# Mutations in a minibinder against an Amycolatopsis anti-sigma factor antagonist

The surface covered by the binder was a patch of helices and neighbouring loops, where nonpolar side chains lay among aspartates and arginines. It belonged to an anti-sigma factor antagonist from Amycolatopsis, and the binder was a three-helix minibinder of 63 residues.

Target sequence: MKLGTLDPRRLRRPPPPAAAVAIPAARGRAGPPTLTITTEWHGRTLVLVLDGDVDLHTAPAVRAALDSALARRPRRLVVDLAAVRFLNCAGLTVLLDGHRSAHTDLRLVATTRATWRPLQITRAHEHLVIHASRAAAVAAPAR

Starting binder: MSEEELIEDIENQVTYNYEKYGKKGLKELIKALEKIIEKLGNSKPPLVEYMKGLIEVYKRILA

Modelled complex:
Amino acid sequence: MKLGTLDPRRLRRPPPPAAAVAIPAARGRAGPPTLTITTEWHGRTLVLVLDGDVDLHTAPAVRAALDSALARRPRRLVVDLAAVRFLNCAGLTVLLDGHRSAHTDLRLVATTRATWRPLQITRAHEHLVIHASRAAAVAAPAR
Amino acid sequence: MSEEELIEDIENQVTYNYEKYGKKGLKELIKALEKIIEKLGNSKPPLVEYMKGLIEVYKRILA
């Protein structure tokens, strides 16, 4: 069995994200945070990775993270929603407001029903540039 | 998008918010959506229509 020759210590912990912000779970519930937002630079592209739920209580943190990212004036800002399991109207409004920024090329990564349905129902997908993967969003040519 | 897909989405939104935040959460959500609608005015009609539909459903649950 080849697995017996693998040194488990070489399966090392991945490097931590460059920055992370965790939003606590709703009041009265113990458990993992409702939303984690991390940032990563890929050259002049800044990537915001969202993991969890964008709801009434977490949308303000998304807005703050998006505003902070835009203030850094990256060439491109990618908002990666691939790990988002719930997206409400407050979150959509934050994304649409960010899109109107003339300073930054905003791209989304949206791969799941949880994110595509709200985008389609509201026709937000007609205004936002959406990619099927983070790699595609980072590599895409300028608009 | 079909009416069936819209109904499924509304049911998902309602179920999520009610299970996680209860009736108090739905009341807070109505207030937040009303403020967003007020700020948007007529600038994003499909989004505004969607939010109004959600508010109508939330109010029926709370009645």

Nothing was measured in the lab: every structure and outcome was a computed prediction. Each trial was made from the best design so far, called the baseline, and compared with it.

## Trial 1: L47Y

With L47Y present, the binder's predicted hold on the target loosened greatly. In helix 3, L47 had rested against target T122. Tyrosine kept that contact, reached target C89 and L96, and hydrogen-bonded to T93 and the C89 backbone. However, the binder moved, separating its K44 from target L96 and its P46 from target T122. The ring may have been too bulky to fit without displacing its neighbours. The starting design remained the baseline.

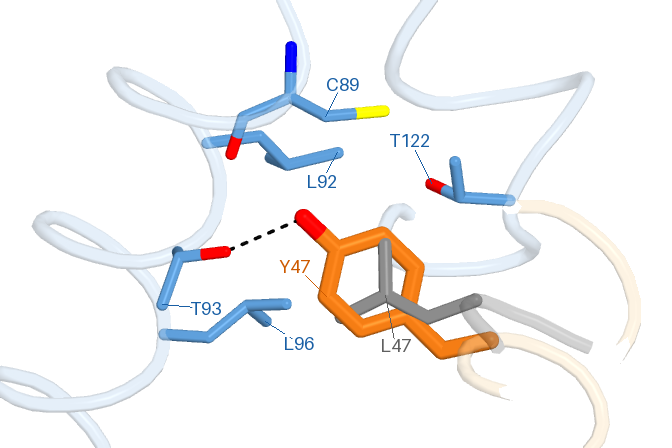
L47Y near target C89, T93, L96 and T122, with the old binder laid onto the new pose, the old side chain gray, the new one orange and target residues blue. The close-ups each come from a single predicted structure, whose polar contacts are dashed; a bond that most other predictions lack is treated as absent in the text.

## Trial 2: L29N

Carrying L29N, the binder was predicted to bind more readily. This helix 2 position touched target L56 both as leucine and as the more polar asparagine, so the contacts did not explain the gain. L29N entered the baseline.

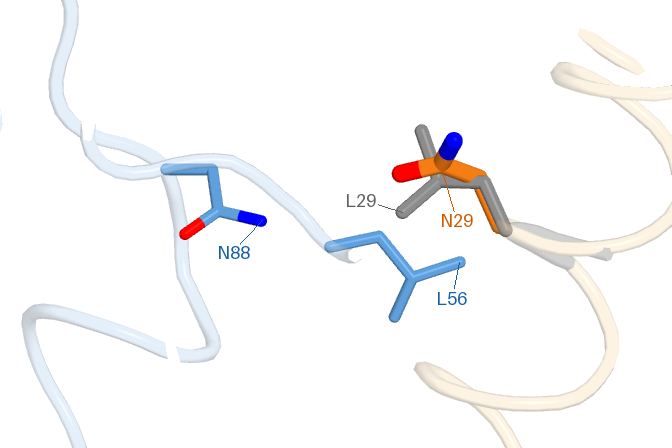
L29N beside target L56 and N88, with the old binder laid onto the new pose.

## Trial 3: I7F + E11S + E19Y + K20V

Upon I7F + E11S + E19Y + K20V, the complex was predicted to form far less readily. Of these helix 1 residues, only K20 had made steady contacts: a hydrogen bond to target T34 and a salt bridge with target D53. The variant could not be placed reliably on the target, and no single mutation could be blamed. All four were dropped.

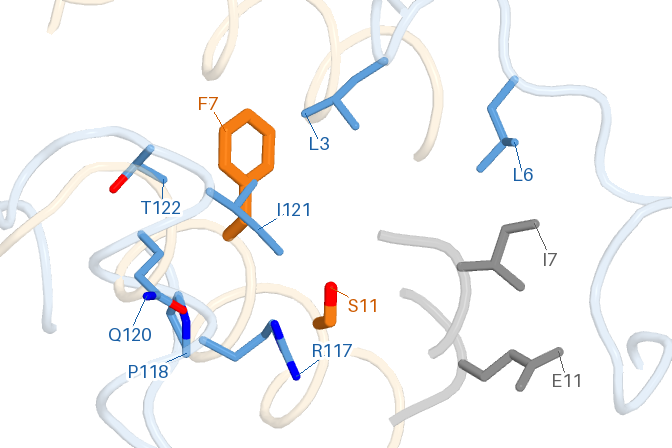
I7F and E11S laid onto the earlier pose, with target residues including L3, L6, R117 and I121.

## Trial 4: P46A

P46A made the modelled binding neither tighter nor looser than the baseline's. Near the start of helix 3, alanine met target T122 and R123 just as proline had, suggesting that the ring was dispensable. The baseline was unchanged.

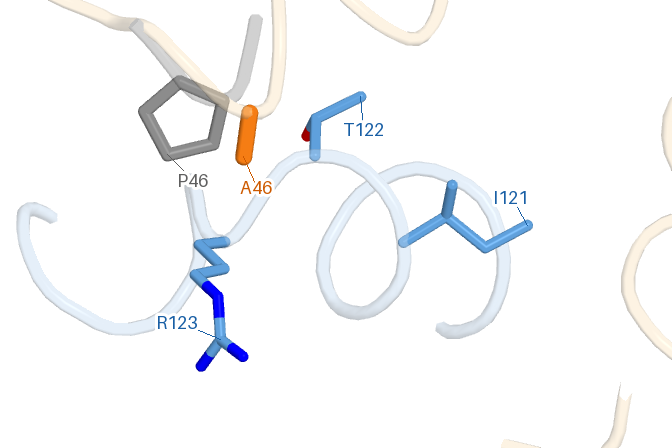
P46A with target I121, T122 and R123.

## Trial 5: K20V

K20V alone was predicted to give a worse binder. Lysine's bonds to target T34 and D53 gave way to a nonpolar contact with target P33. The binder shifted, bringing its L6 and I7 against target P17 and its I10 against target V21. Either the lost polar bonds or the poor fit of a β-branched residue in a helix could have contributed, and this trial could not separate them. K20 stayed.

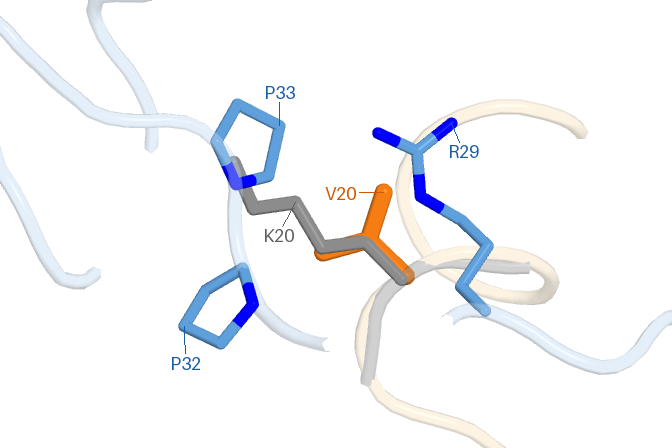
K20V near target R29, P32 and P33, with the old binder laid onto the new pose.

## Trial 6: L6K

Against the baseline, L6K was equivalent in computed strength. The binder moved, but this helix 1 position still leaned on target I121, perhaps because lysine's hydrocarbon stem could stand in for leucine. The mutation was not kept.

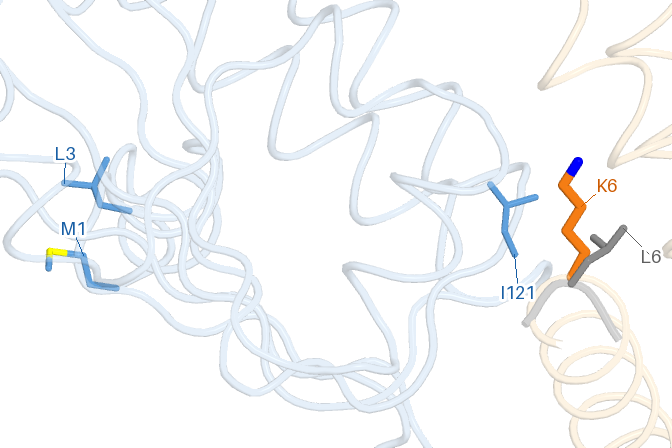
Binder L6K with target M1, L3 and I121.

## Trial 7: E49L

With E49L in place, the predicted grip on the target held about steady. Neither glutamate nor leucine at this helix 3 position engaged the target consistently, which probably explained why removing the charge mattered little. E49 was retained.

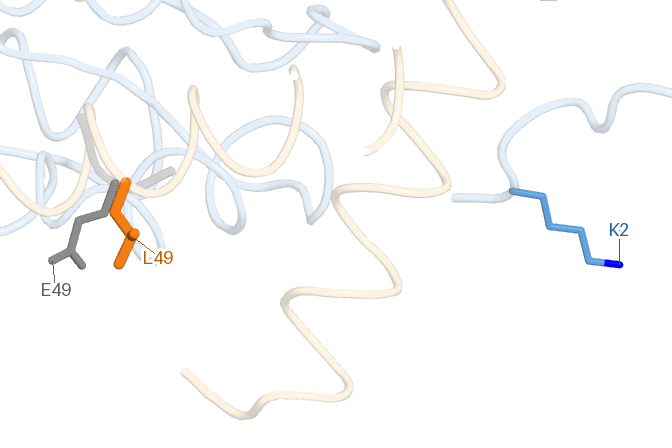
E49L with target K2.

## Trial 8: E8D

The E8D variant was expected to bind much as before. In helix 1, glutamate had only grazed target R113 and R117, whereas the shorter aspartate formed a salt bridge with R117. Exposed ion pairs compete with water and often add little, as may have happened here. The baseline stood.

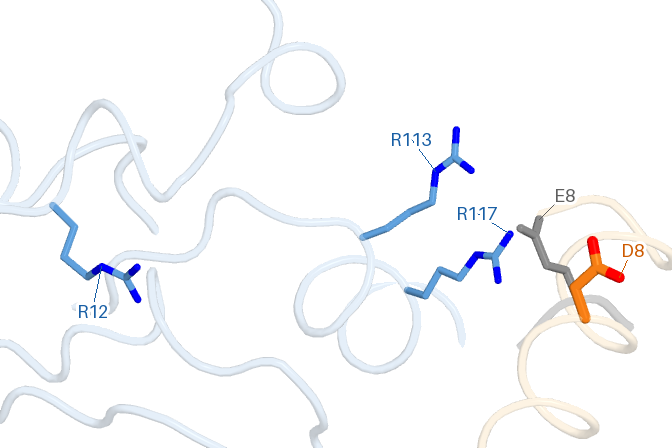
E8D with target R12, R113 and R117.

## Trial 9: K23W

After K23W, the modelled complex formed far less readily. Lysine in helix 2 had had no regular partner on the target, while tryptophan lay against target H127 with the binder in a different pose. A large, exposed aromatic group may have favored a competing, poorer arrangement. K23W was discarded.

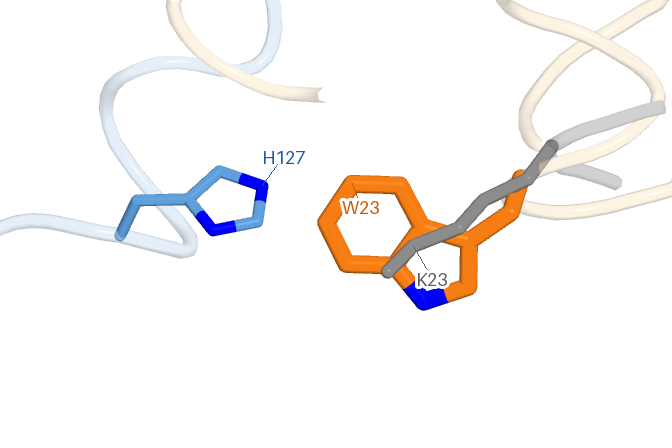
K23W beside target H127, with the old binder laid onto the new pose.

## Trial 10: K20A

K20A left predicted binding about as tight as the baseline's. Like valine, alanine gave up the bonds to target T34 and D53 and touched P33. As the binder shifted, its T15 and Y18 met target P24, and its Y16 met target P33. Lysine's bonds therefore seemed replaceable, and valine's penalty more likely came from its branched shape or the particular shift it caused. K20A was not adopted.

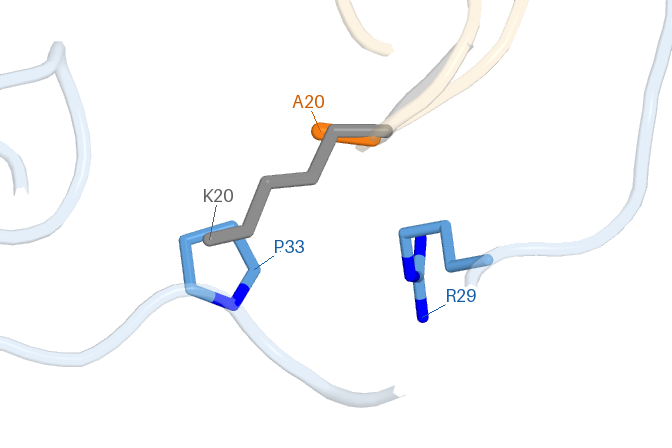
K20A near target R29 and P33, with the old binder laid onto the new pose.

## Trial 11: K44Y

K44Y was predicted to give a better binder. In the loop between helices 2 and 3, lysine had touched target L96 while holding its positive charge near target R100. Tyrosine lay against L96, R100 and H127 of the target, plausibly replacing repulsion with aromatic packing. The binder also settled differently: its K20 reached target A26, its I36 reached target T93, and its P46 left target T122. K44Y joined L29N in the baseline.

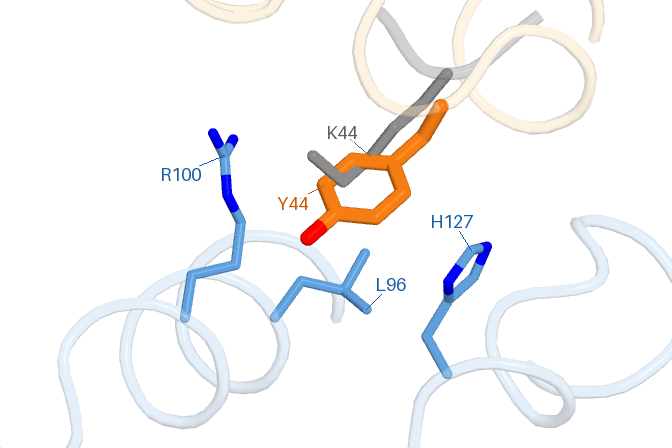
K44Y with target L96, R100 and H127.

## Trial 12: M1V + L33Y + K39R + P46A

Compared with the baseline, M1V + L33Y + K39R + P46A was stronger in predicted binding. In helix 2, Y33 kept leucine's contact with target C89 and added hydrogen bonds to target N88 and the C89 backbone. Binder A46 touched target T122 as well as R123. At the binder's N terminus, V1 preserved contacts with target Q120 and I121, while R39 in helix 2 still paired with target D97 near the positive target R63. A shift parted binder K20 from target A26.

The tyrosine's hydrogen bonds were a plausible source of the gain, but no variant isolated them. All four mutations were carried forward.

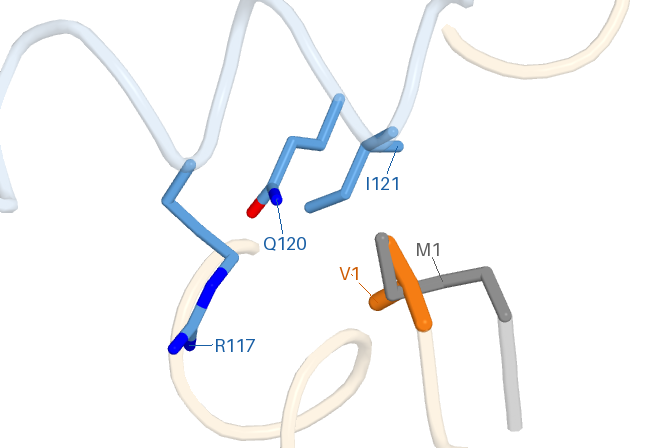
Binder M1V with target R117, Q120 and I121.

## Trial 13: E28D

With E28D present, the binder's computed hold stayed about the same. The shorter side chain in helix 2 lost the hydrogen bond to target H57 and merely brushed target L56, suggesting that the bond contributed little. The baseline kept E28.

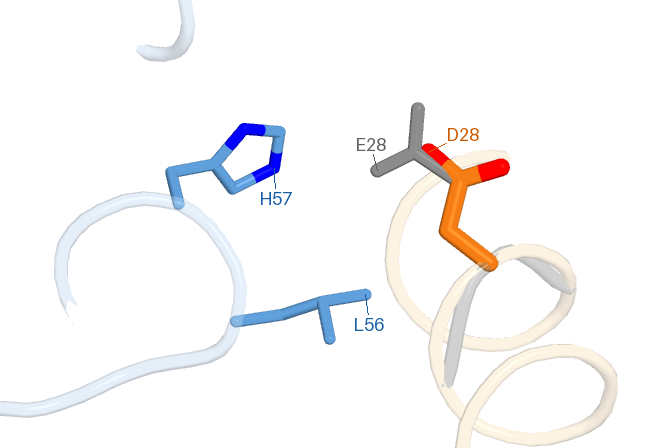
E28D near target L56 and H57, with the old binder laid onto the new pose.

## Trial 14: V1M + Q13F + A46D + Y50F

Carrying V1M + Q13F + A46D + Y50F, the binder was predicted to bind about as before. In helix 1, F13 lost glutamine's hydrogen bond to the target L87 backbone, but kept target F86 and added N88 and P118. In helix 3, F50 retained tyrosine's contacts with target C89, I121 and T122 and added L3, while D46 touched only target R123. Binder M1 exchanged target Q120 for R117.

As the binder moved, its D9 gained salt bridges with target R113 and R117, its E5 lost R117, and its L6 lost target I121. Gains and losses may have cancelled. None of the mutations was kept.

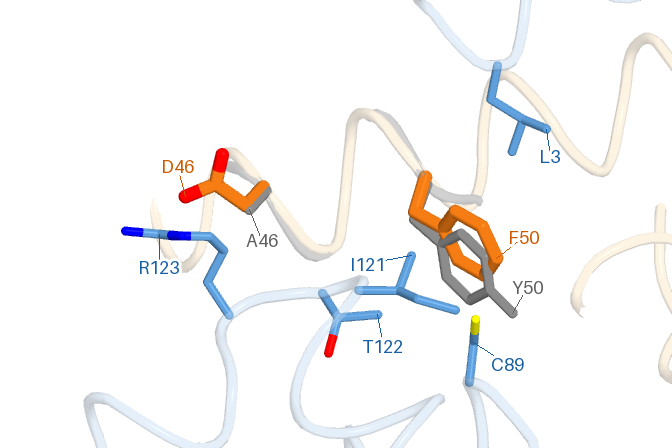
Y50F and A46D near target L3, C89, I121, T122 and R123, with the old binder laid onto the new pose.

## Trial 15: R39M

Upon R39M, the modelled complex formed about as readily. Methionine in helix 2 only skimmed target T93. It removed both the salt bridge with target D97 and the positive charge near target R63, so lost attraction may have been offset by relieved repulsion. R39 stayed.

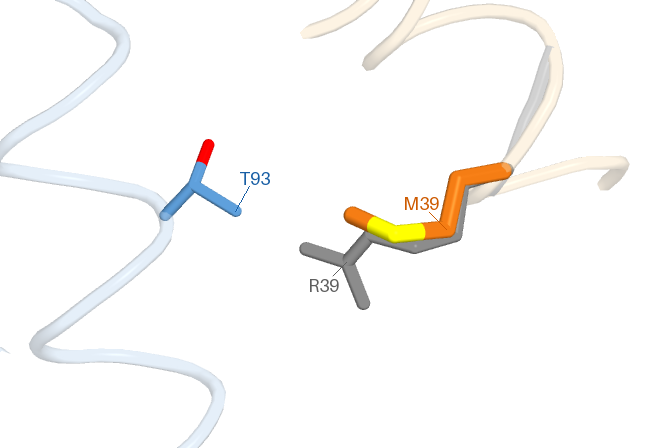
R39M beside target T93, with the old binder laid onto the new pose.

## Trial 16: L6I + I7Q + E38K + I61V

L6I + I7Q + E38K + I61V was predicted to bind neither more tightly nor more loosely than the baseline. Binder I6 maintained the nonpolar contact with target I121. Binder positions 7, 38 and 61, one in each helix, had no consistent target partner before or after. A shift broke the salt bridges from binder E8 to target R117 and from binder K20 to target D53, apparently at little cost. The set was not adopted.

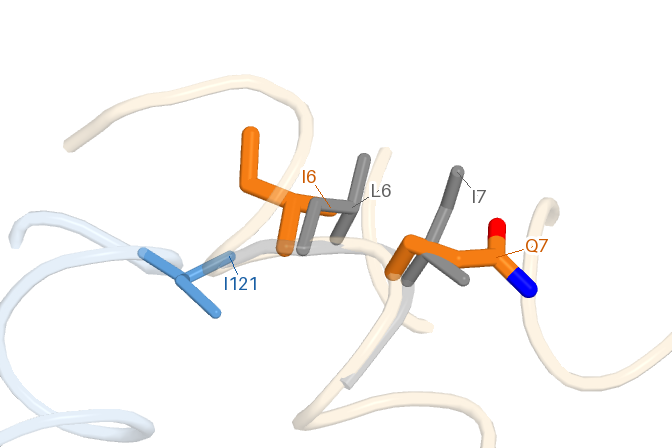
Binder L6I and I7Q with target I121.

## Final design: M1V + L29N + L33Y + K39R + K44Y + P46A

The best design came from trial 12. Its interface was confidently modelled, and it was predicted to be a far better binder than the starting design.

Final binder: VSEEELIEDIENQVTYNYEKYGKKGLKENIKAYEKIIERLGNSYPALVEYMKGLIEVYKRILA

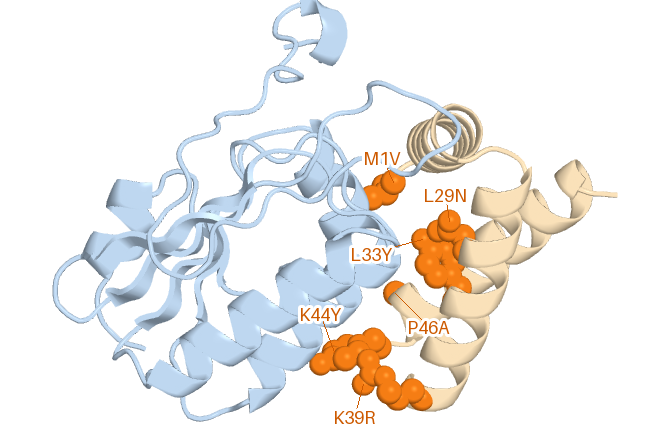
The whole final complex, with the target pale blue, the binder pale orange and side chains that differ from the start as orange spheres.

## What the predictions favored

The predictions favored nonpolar contacts at the centre of the interface. Binder L47, Y50 and M51 gathered around target C89, with L47 and Y50 also covering target T122. Binder I36 met target A90 and T93, and binder V1 and L6 met target I121, although position 6 also accepted lysine or isoleucine. An uncharged aromatic residue suited binder position 44, beside target L96, R100 and H127. A hydrogen-bonding tyrosine at binder position 33 was favored as part of a group, and asparagine at 29 was favored for reasons the contacts did not reveal.

Polar side chains lined the edges. Binder Y16 and Y21 hydrogen-bonded to the target's D53 and D55 loop and were never varied, while acidic binder residues E5, E8 and D9 faced target R117. Individual polar bonds from binder positions 8, 20, 28 and 39 appeared to matter little. The changes to avoid in the binder, according to the predictions, were a bulky tyrosine at 47, a tryptophan at 23 and a β-branched valine at 20.